The target is the FAD assembly factor SdhE from Niveibacterium, possibly a single domain of it: MSALKERVKWRSRRGLLELDIFFTRFYEQKLDTLSDAELETLLDLLTTDDIELWKWVGGREECPVEEWKGLIAAIRQS

The starting design is an antibody Fv, numbered sequentially along each chain: VH: QVQLVQSGAEVKKPGASVKVSCKASGYTFTDYIMHWVRQAPGQGLEWMGEIEPEEDEPNYNEKFKSRVTMTRDTSTSTVYMELSSLRSEDTAVYYCAREGFDDYLGLWGQGTTVTVSS VL: DIQMTQSPSSLSASVGDRVTITCRASQGIFYGVAWYQQKPGKAPKLLIYSTKNLHTGVPSRFSGSGSGTDFTFTISSLQPEDIATYYCQQGKSTPWTFGQGTKLEIK

Backbone model:
């Protein structure tokens, strides 16, 4: 597994149980199909605080960053 | 007890190669990405590359790609950085640093001074 | 490559002062900034990761903020032991790149 994929998986470990479950499911289904561009976009969105990220992934609020909306929706639906 | 210990200072002539070692202890070596960062005298920090030690998979800064080789030995928990075709501008302190799971470079070696002089 | 431009290059302040250092990225990196402290003859020490998270053991007088391209590092009340050079770093994409550094001195 490349350093980029490892980094994405590591940065997805947030310590919020519900959020960690969404990321685990998402990568089990999708990790091998994500492009490098999508992985770099994930690294961007993963710099977001747990509380804000959970609001988006959990569907409580819409993600304000247009470029991230597709990935957030895919994580939510995983 | 978690630490990175680097090999000693080197003095080299232009055109030579240098191989710096970085021995990890106190943690599971293959779980973490290792980085190399250098600092010329009086200058800032310059990222040289990274290696994923479980797969022995390096990723180099394009600036150094033709001259740098990063390898690891999992039996001794050691990473290596070899820089070839040395020039005077390669005189620097070379650091290894471990990337954490949720932080950036939280663990650094003590640095290895490489001096390139004619 | 993402360039990090750090300001100021050097700074002189008194003990107890609030100190602010800024870093600007050439491309949007959202929260992907780390801050390091380096004392003479020593390796850099991570202070802050992901813009505002304190690394373990770092005193609370250190803080970070910002997003996108504009990032700020703050020491709320400067202490004598804070004499060092400070670096920002982007970790969004390789090559990882550092700002040029800010030398902080005590008047």
């Amino acid at each position: 597994m490349s350093a980029l994929k490892e980094r994405v998986k590591w940065r997805s470990r947030r310590g919020l149980l519900e959020l960690d479950i969404f990321f685990t499911r998402f990568y089990e289904q999708k990790l091998d199909t994500l492009s490098d561009a999508e992985l770099e976009t994930l690294l961007d969105l993963l710099t977001t605080d747990d509380i804000e990220l959970w609001k988006w992934v959990g569907g409580r609020e819409e993600c304000p960053v247009e470029e991230w909306k597709g990935l957030i929706a895919a994580i939510r639906q995983s | 007890q978690v630490q990175l210990v680097q090999s000693g200072a080197e003095v080299k002539k232009p055109g030579a190669s240098v191989k710096v070692s970085c021995k990890a202890s106190g943690y599971t070596f293959t779980d973490y990405i290792m980085h190399w960062v250098r600092q010329a005298p009086g200058q800032g920090l310059e990222w040289m590359g990274e290696i994923e030690p479980e797969e022995d998979e390096p990723n180099y800064n394009e600036k150094f790609k033709s001259r740098v080789t990063m390898t690891r030995d999992t039996s001794t928990s050691t990473v290596y950085m070899e820089l070839s075709s040395l020039r005077s501008e390669d005189t620097a302190v070379y650091y290894c640093a471990r990337e954490g799971f949720d932080d950036y470079l939280g663990l650094w070696g003590q640095g290895t001074t490489v001096t390139v002089s004619s | 490559d993402i360039q990090m431009t750090q300001s100021p290059s050097s700074l002189s302040a008194s003990v107890g002062d609030r100190v602010t250092i800024t870093c600007r990225a050439s491309q949007g990196i959202f929260y992907g900034v780390a801050w390091y402290q380096q004392k003479p003859g020593k390796a850099p020490k991570l202070l802050i990761y992901s813009t505002k998270n304190l690394h373990t053991g770092v005193p609370s007088r250190f803080s970070g903020s910002g997003s996108g391209t504009d990032f700020t590092f703050t020491i709320s009340s400067l202490q004598p032991e804070d004499i060092a050079t400070y670096y920002c770093q982007q970790g969004k994409s390789t090559p990882w790149t550092f700002g040029q550094g800010t030398k902080l001195e005590i008047k």

The site combines a basic and aromatic stretch of the target (helical Arg7, Trp10 and Arg11, then Arg13 and Arg14 in a loop) with a more acidic patch around Asp44, Thr47, Asp49 and Trp68. The heavy chain mainly faces the first, and the light chain the second. All structures and outcomes here are computed, and none is measured. Each design is made from and compared with the template, the best design so far.

Design 1 has phenylalanine in place of heavy-chain Glu50, which salt-bridges target Arg7, and serine in place of light-chain Tyr31, which rests on target Thr47. It scores far below the template. No reliable pose emerges, and either lost contact could be responsible.

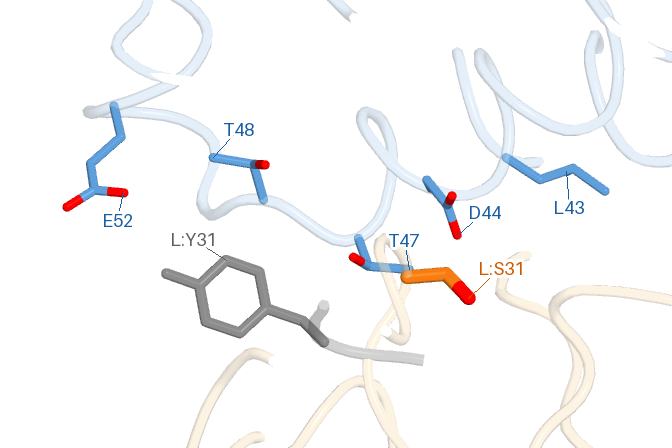
Light-chain Ser31 on the template's pose near target Asp44 and Thr47, with the old side chain gray, the new orange and the target blue. Here and below, any dashes link polar atoms that lie close in one sampled model; a bond that most other predictions lack is treated as absent in the text.

Design 2 puts leucine in place of heavy-chain Ile33, which lies against target Ala3 and Trp10, and tyrosine in place of heavy-chain Glu50, the partner of target Arg7. The pair is predicted to be very damaging. The pose is uncertain, perhaps because tyrosine cannot balance the arginine's charge.

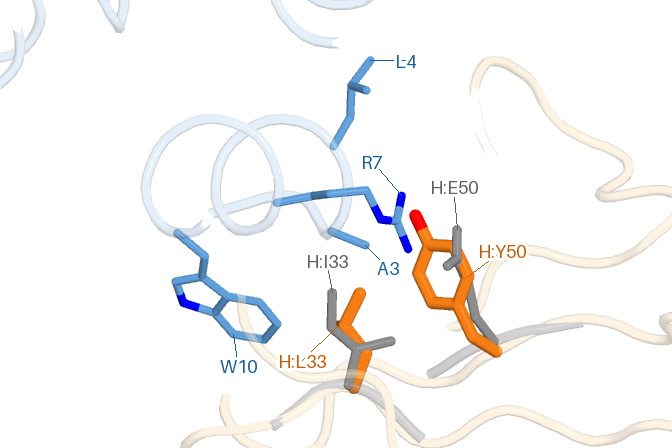
Heavy-chain Leu33 and Tyr50 on the template's pose near target Arg7 and Trp10.

Design 3 takes leucine in place of both heavy-chain Ile33 and Tyr104, which grazes target Arg11. Aspartate goes in place of light-chain Phe30, which contacts target Asp44, Val65 and Trp68. It falls far below the template, with no settled pose. Aspartate gives up a ring and may repel target Asp44.

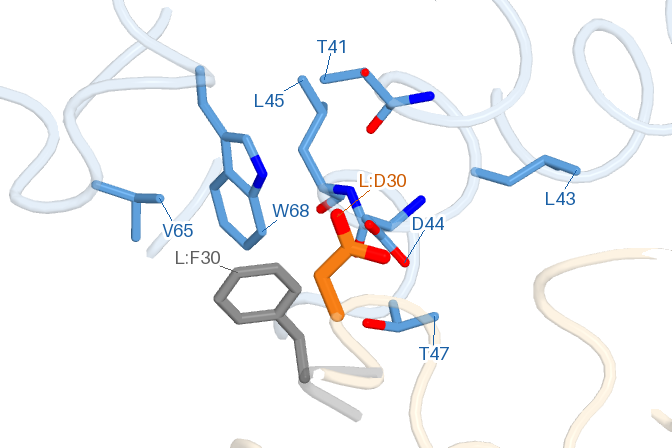
Light-chain Asp30 on the template's pose near target Asp44, Val65 and Trp68.

Design 4 has three heavy-chain mutations: leucine in place of Ile33 and tryptophan in place of Phe101, both against target Trp10, and arginine in place of Glu50. It scores far lower and cannot be placed reliably. Facing target Arg7, the charge reversal plausibly turns attraction into repulsion.

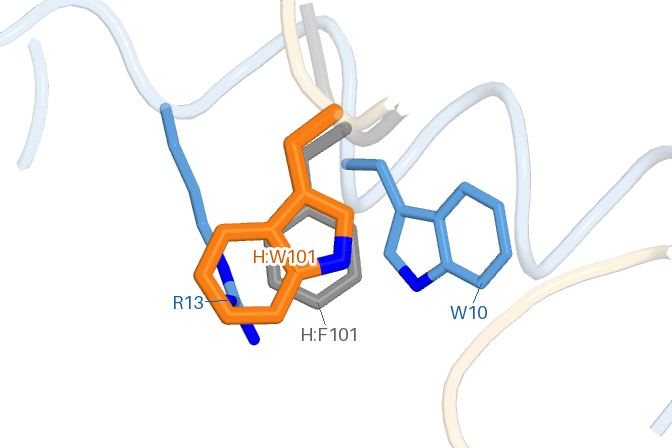
Heavy-chain Trp101 on the template's pose near target Trp10 and Arg13.

Design 5 uses leucine in place of heavy-chain Tyr32, which brushes target Trp10, and of heavy-chain Phe101, which leans on it, plus tyrosine in place of heavy-chain Glu50. The set is predicted to be strongly damaging. The pose is unresolved, possibly because the Arg7 salt bridge and aromatic packing go together.

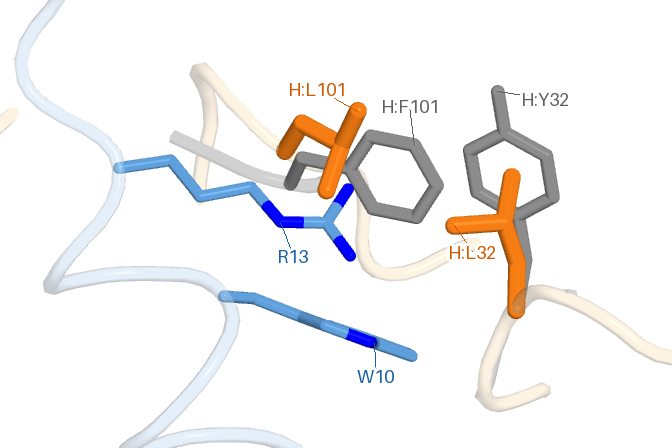
Heavy-chain Leu101 and Leu32 on the template's pose near target Trp10 and Arg13.

Design 6 places glutamine in place of heavy-chain Glu50, opposite target Arg7, and isoleucine in place of heavy-chain Glu57, against target Ser2. It scores far below the template and lacks a dependable pose. Glutamine keeps glutamate's shape, which suggests that charge matters, though the second mutation clouds the inference.

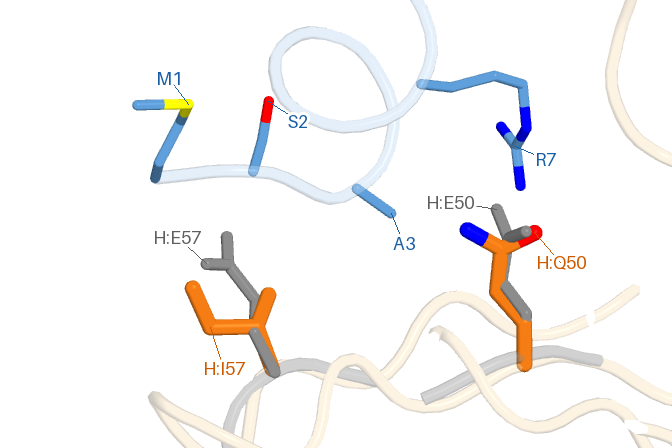
Heavy-chain Gln50 and Ile57 on the template's pose near target Ser2 and Arg7.

Design 7 has glutamate in place of heavy-chain Ile33, glutamine in place of heavy-chain Glu99, which salt-bridges target Arg7 and Arg11, and phenylalanine in place of light-chain Tyr31, beside target Thr47. The prediction is severely damaging, with no clear pose. Neutralizing position 99 is one likely cost, and putting charge against target Trp10 is another.

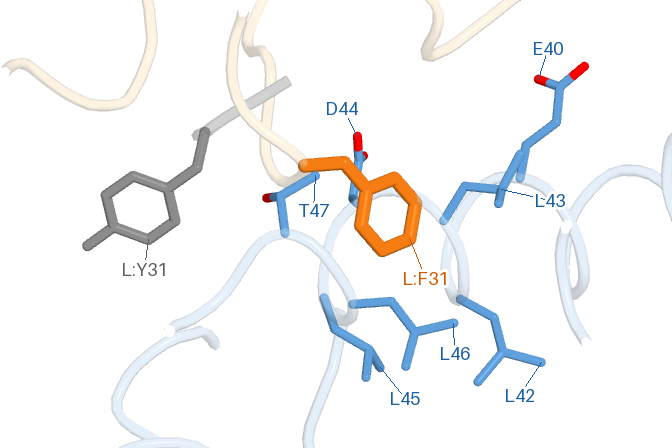
Light-chain Phe31 on the template's pose near target Asp44 and Thr47.

Design 8 alters the heavy chain: tyrosine in place of Ile33, aspartate in place of Glu52, which touches target Ala3 and Glu6, and aspartate in place of Gly100, at the edge of target Trp10. It scores far lower. No trustworthy pose is available to explain why, though a side chain at position 100 might strain the loop.

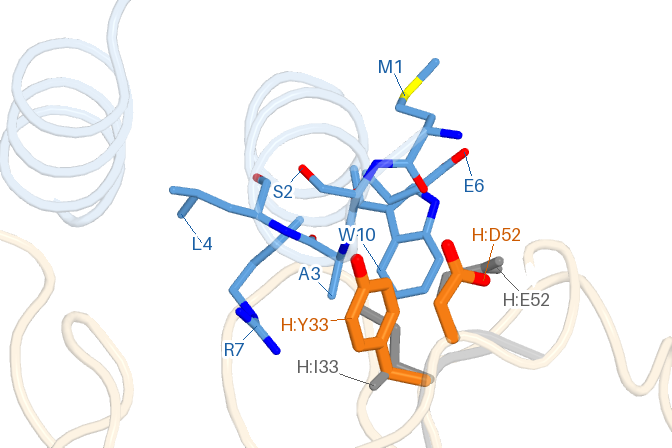
Heavy-chain Tyr33 and Asp52 on the template's pose near target Ala3, Glu6 and Trp10.

Design 9 brings methionine in place of heavy-chain Ile33 and isoleucine in place of heavy-chain Phe101, both against target Trp10, and methionine in place of light-chain Phe30, against target Trp68. These are predicted to be very damaging and leave the pose in doubt. Greasy side chains alone may not replace rings beside these tryptophans.

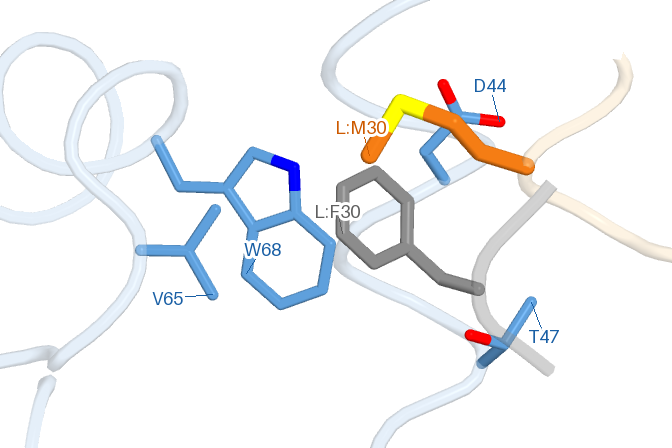
Light-chain Met30 near target Asp44, Val65 and Trp68.

Design 10 has tryptophan in place of heavy-chain Asp31, which skims target Trp10, and glutamine in place of light-chain Trp96, which lies against target Arg7. It lands far below the template, without a credible pose. The arginine may need that aromatic face.

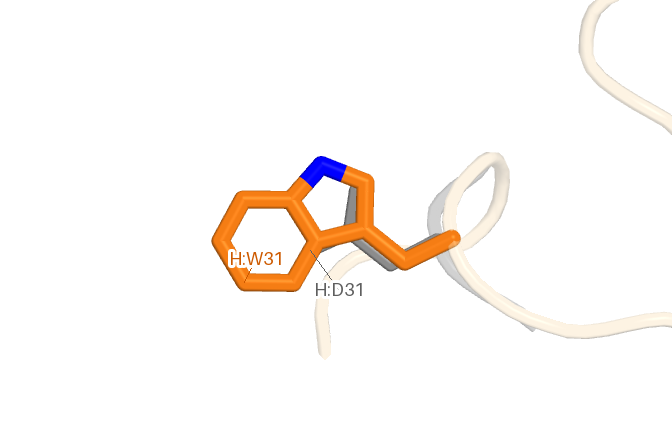
Heavy-chain Trp31 on the template's pose, with no target residue close enough to draw.

Design 11 combines tyrosine in place of heavy-chain Ile33, glycine in place of heavy-chain Asp103, which grazes target Arg11, and histidine in place of light-chain Phe30, against target Asp44, Val65 and Trp68. It scores far above the template and replaces it. Heavy-chain Tyr33 packs against target Arg7 and Trp10, while Gly103 still makes little contact. Light-chain His30 keeps Val65 and Trp68 and hydrogen-bonds to target Asp44 and Glu67, so a polar ring seems to suit this mixed patch. Tyr33 also appears in design 8, so its value may depend on the accompanying mutations.

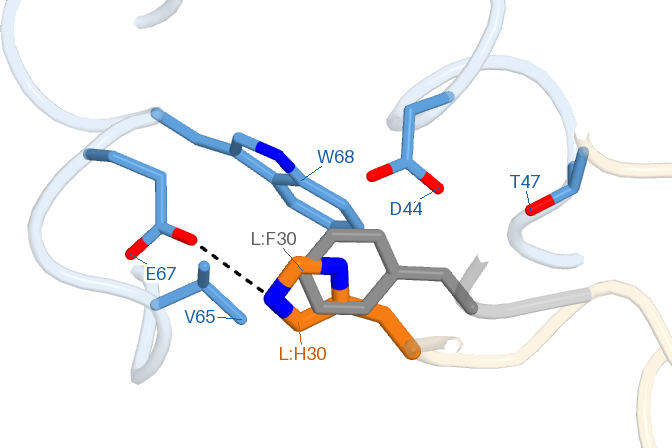
Light-chain His30 near target Asp44, Val65, Glu67 and Trp68.

Design 12 sets tryptophan in place of heavy-chain Glu50 and glutamine in place of heavy-chain Glu99, the salt-bridge partners of target Arg7 and, for Glu99, Arg11. It scores far below the new template. The pose becomes unreliable, probably because the arginines lose their countercharges.

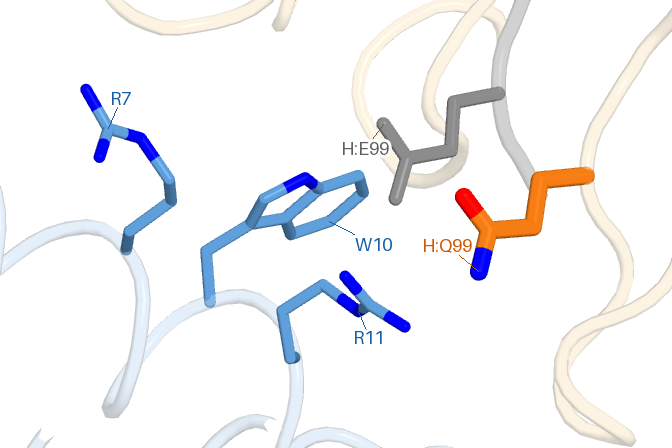
Heavy-chain Gln99 near target Arg7, Trp10 and Arg11.

Design 13 has methionine in place of heavy-chain Phe101, now against target Trp10 and Arg13. Valine goes in place of light-chain Ser50, hydrogen-bonded to the target Thr47 backbone, and serine in place of light-chain Asn53, against target Asp49. The combination is predicted to be very damaging. Ser53 hydrogen-bonds to Asp49, but Val50 offers only packing, Met101 loses Trp10, and backbone bonds to target Arg11 disappear. Those losses probably outweigh the gain.

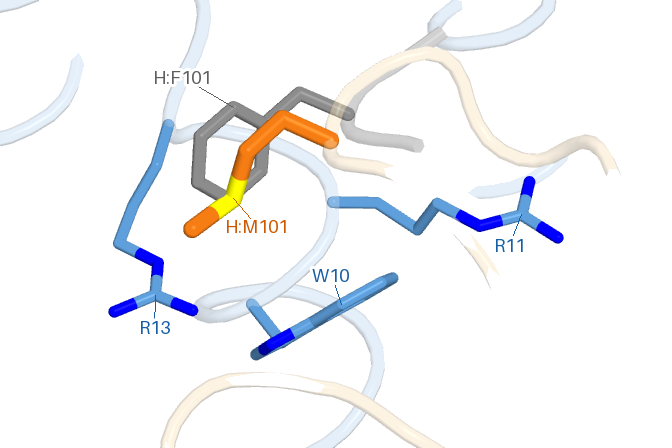
Heavy-chain Met101 near target Trp10, Arg11 and Arg13.

Design 14 introduces arginine in place of heavy-chain Phe101, lysine in place of light-chain Ser50, and arginine in place of light-chain Lys52, which salt-bridges target Asp49. It scores far lower. Arg101 bonds to the target Trp10 backbone but sits near the like-charged Arg13. Lys50 takes over Asp49, Arg52 finds no steady partner, and light-chain Lys92 loses its salt bridge to target Asp44. The longer side chains may disturb the light chain's fit.

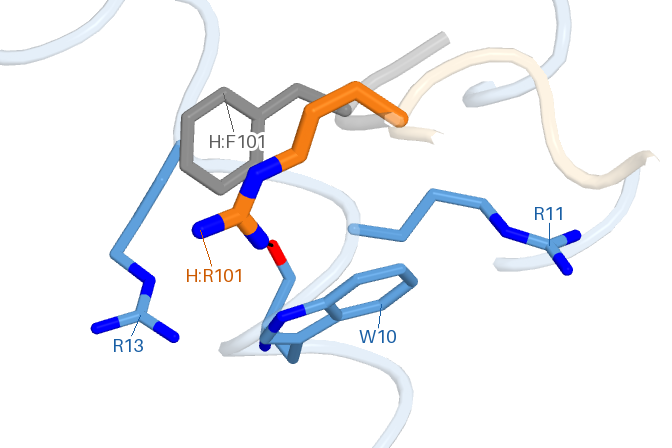
Heavy-chain Arg101 near target Trp10, Arg11 and Arg13.

Design 15 has leucine in place of heavy-chain Glu99, tyrosine in place of light-chain His30, bonded to target Asp44 and Glu67, and threonine in place of light-chain Gly91, which brushes target Thr47. It is predicted to be strongly damaging, with no firm pose. Leaving target Arg7 and Arg11 without Glu99 is again a plausible cause.

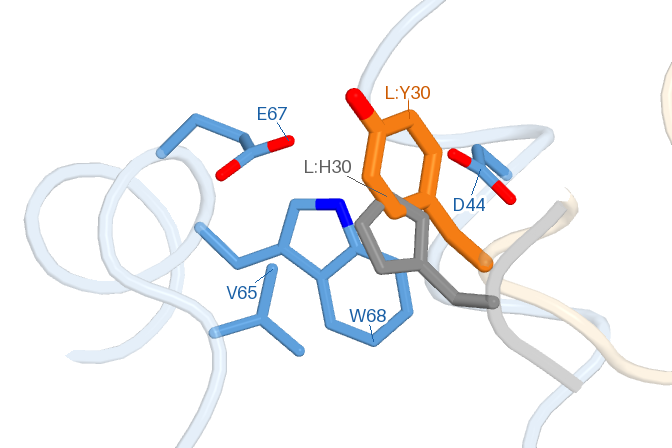
Light-chain Tyr30 on the template's pose near target Asp44, Glu67 and Trp68.

Design 16 puts serine in place of heavy-chain Asp102, which salt-bridges target Arg14 but lies near target Asp50, and serine in place of light-chain Asn53, against target Asp49. It scores above the template and succeeds it. Ser102 hydrogen-bonds to Arg14 and touches target Thr47, while Ser53 and light-chain Tyr49 both bond to Asp49. Neutral hydroxyls likely suit this acidic edge by bonding without repulsion, although Ser53 does not rescue design 13.

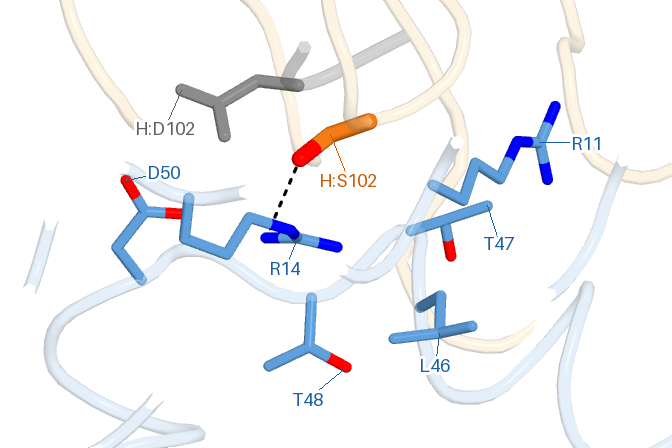
Heavy-chain Ser102 near target Arg14, Thr47 and Asp50.

Design 17 makes three heavy-chain mutations: phenylalanine in place of Asp31, now salt-bridged to target Arg13, valine in place of Ser102, bonded to target Arg14, and asparagine in place of Gly103, near target Arg11. It scores far below the template. Asn103 bonds to Arg11, but light-chain Gly91 no longer does, and the Arg13 salt bridge and Arg14 bond vanish. Trading polar partners for hydrophobic ones probably suits these arginines poorly.

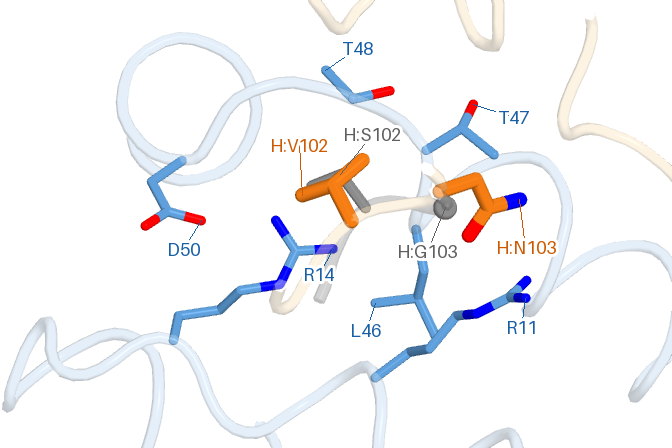
Heavy-chain Val102 and Asn103 near target Arg11, Arg14 and Thr47.

Design 18 has phenylalanine in place of heavy-chain Tyr32, against target Trp10, and arginine in place of heavy-chain Phe101, against target Trp10 and Arg13. Alanine goes in place of light-chain Gly91, whose backbone bonds to target Arg11. The set is predicted to be advantageous and is kept. Phe32 preserves its packing, while Arg101 packs against Trp10 and Arg13 and bonds to both backbones. Those bonds may offset the nearby like charge and the bonds that Ala91 and heavy-chain Ser102 no longer make. Arg101 is also in design 14, so it cannot take the credit alone.

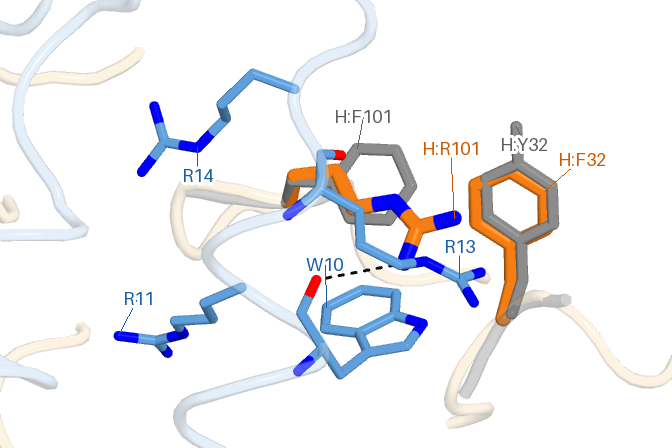
Heavy-chain Arg101 and Phe32 near target Trp10 and Arg13.

Design 18 is the best overall and scores far above the start, with a confidently predicted interface. It carries heavy-chain Phe32, Tyr33, Arg101, Ser102 and Gly103, and light-chain His30, Ser53 and Ala91.

Its sequence is: VH: QVQLVQSGAEVKKPGASVKVSCKASGYTFTDFYMHWVRQAPGQGLEWMGEIEPEEDEPNYNEKFKSRVTMTRDTSTSTVYMELSSLRSEDTAVYYCAREGRSGYLGLWGQGTTVTVSS VL: DIQMTQSPSSLSASVGDRVTITCRASQGIHYGVAWYQQKPGKAPKLLIYSTKSLHTGVPSRFSGSGSGTDFTFTISSLQPEDIATYYCQQAKSTPWTFGQGTKLEIK

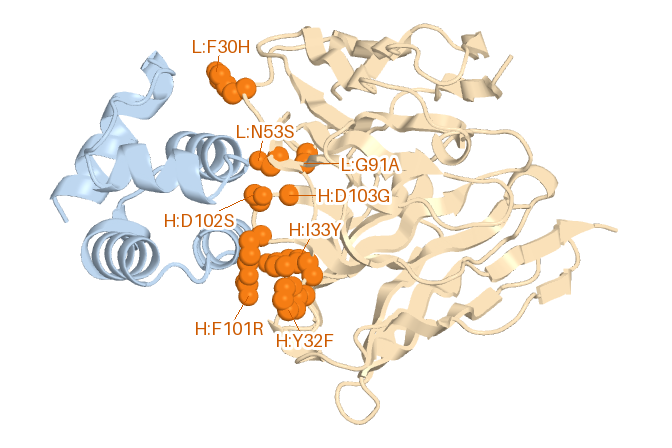
The whole final complex, with the target pale blue, the binder pale orange and the changed side chains as orange spheres.

The predictions favor acids at heavy-chain 50 and 99, facing target Arg7 and Arg11. Every design that replaces either scores far lower, though always alongside other mutations. Around target Trp10 they favor rings at heavy-chain 32 and 33, with phenylalanine or, in suitable company, arginine at 101.

On the acidic side they favor a hydrogen-bonding ring at light-chain 30, lysine at light-chain 92 for target Asp44, and small hydroxyl residues at light-chain 50 and 53 and heavy-chain 102. They disfavor combinations that strip the arginines of their partners, swap rings for aliphatic side chains beside the target's tryptophans, or add bulk near target Thr47 and Asp49.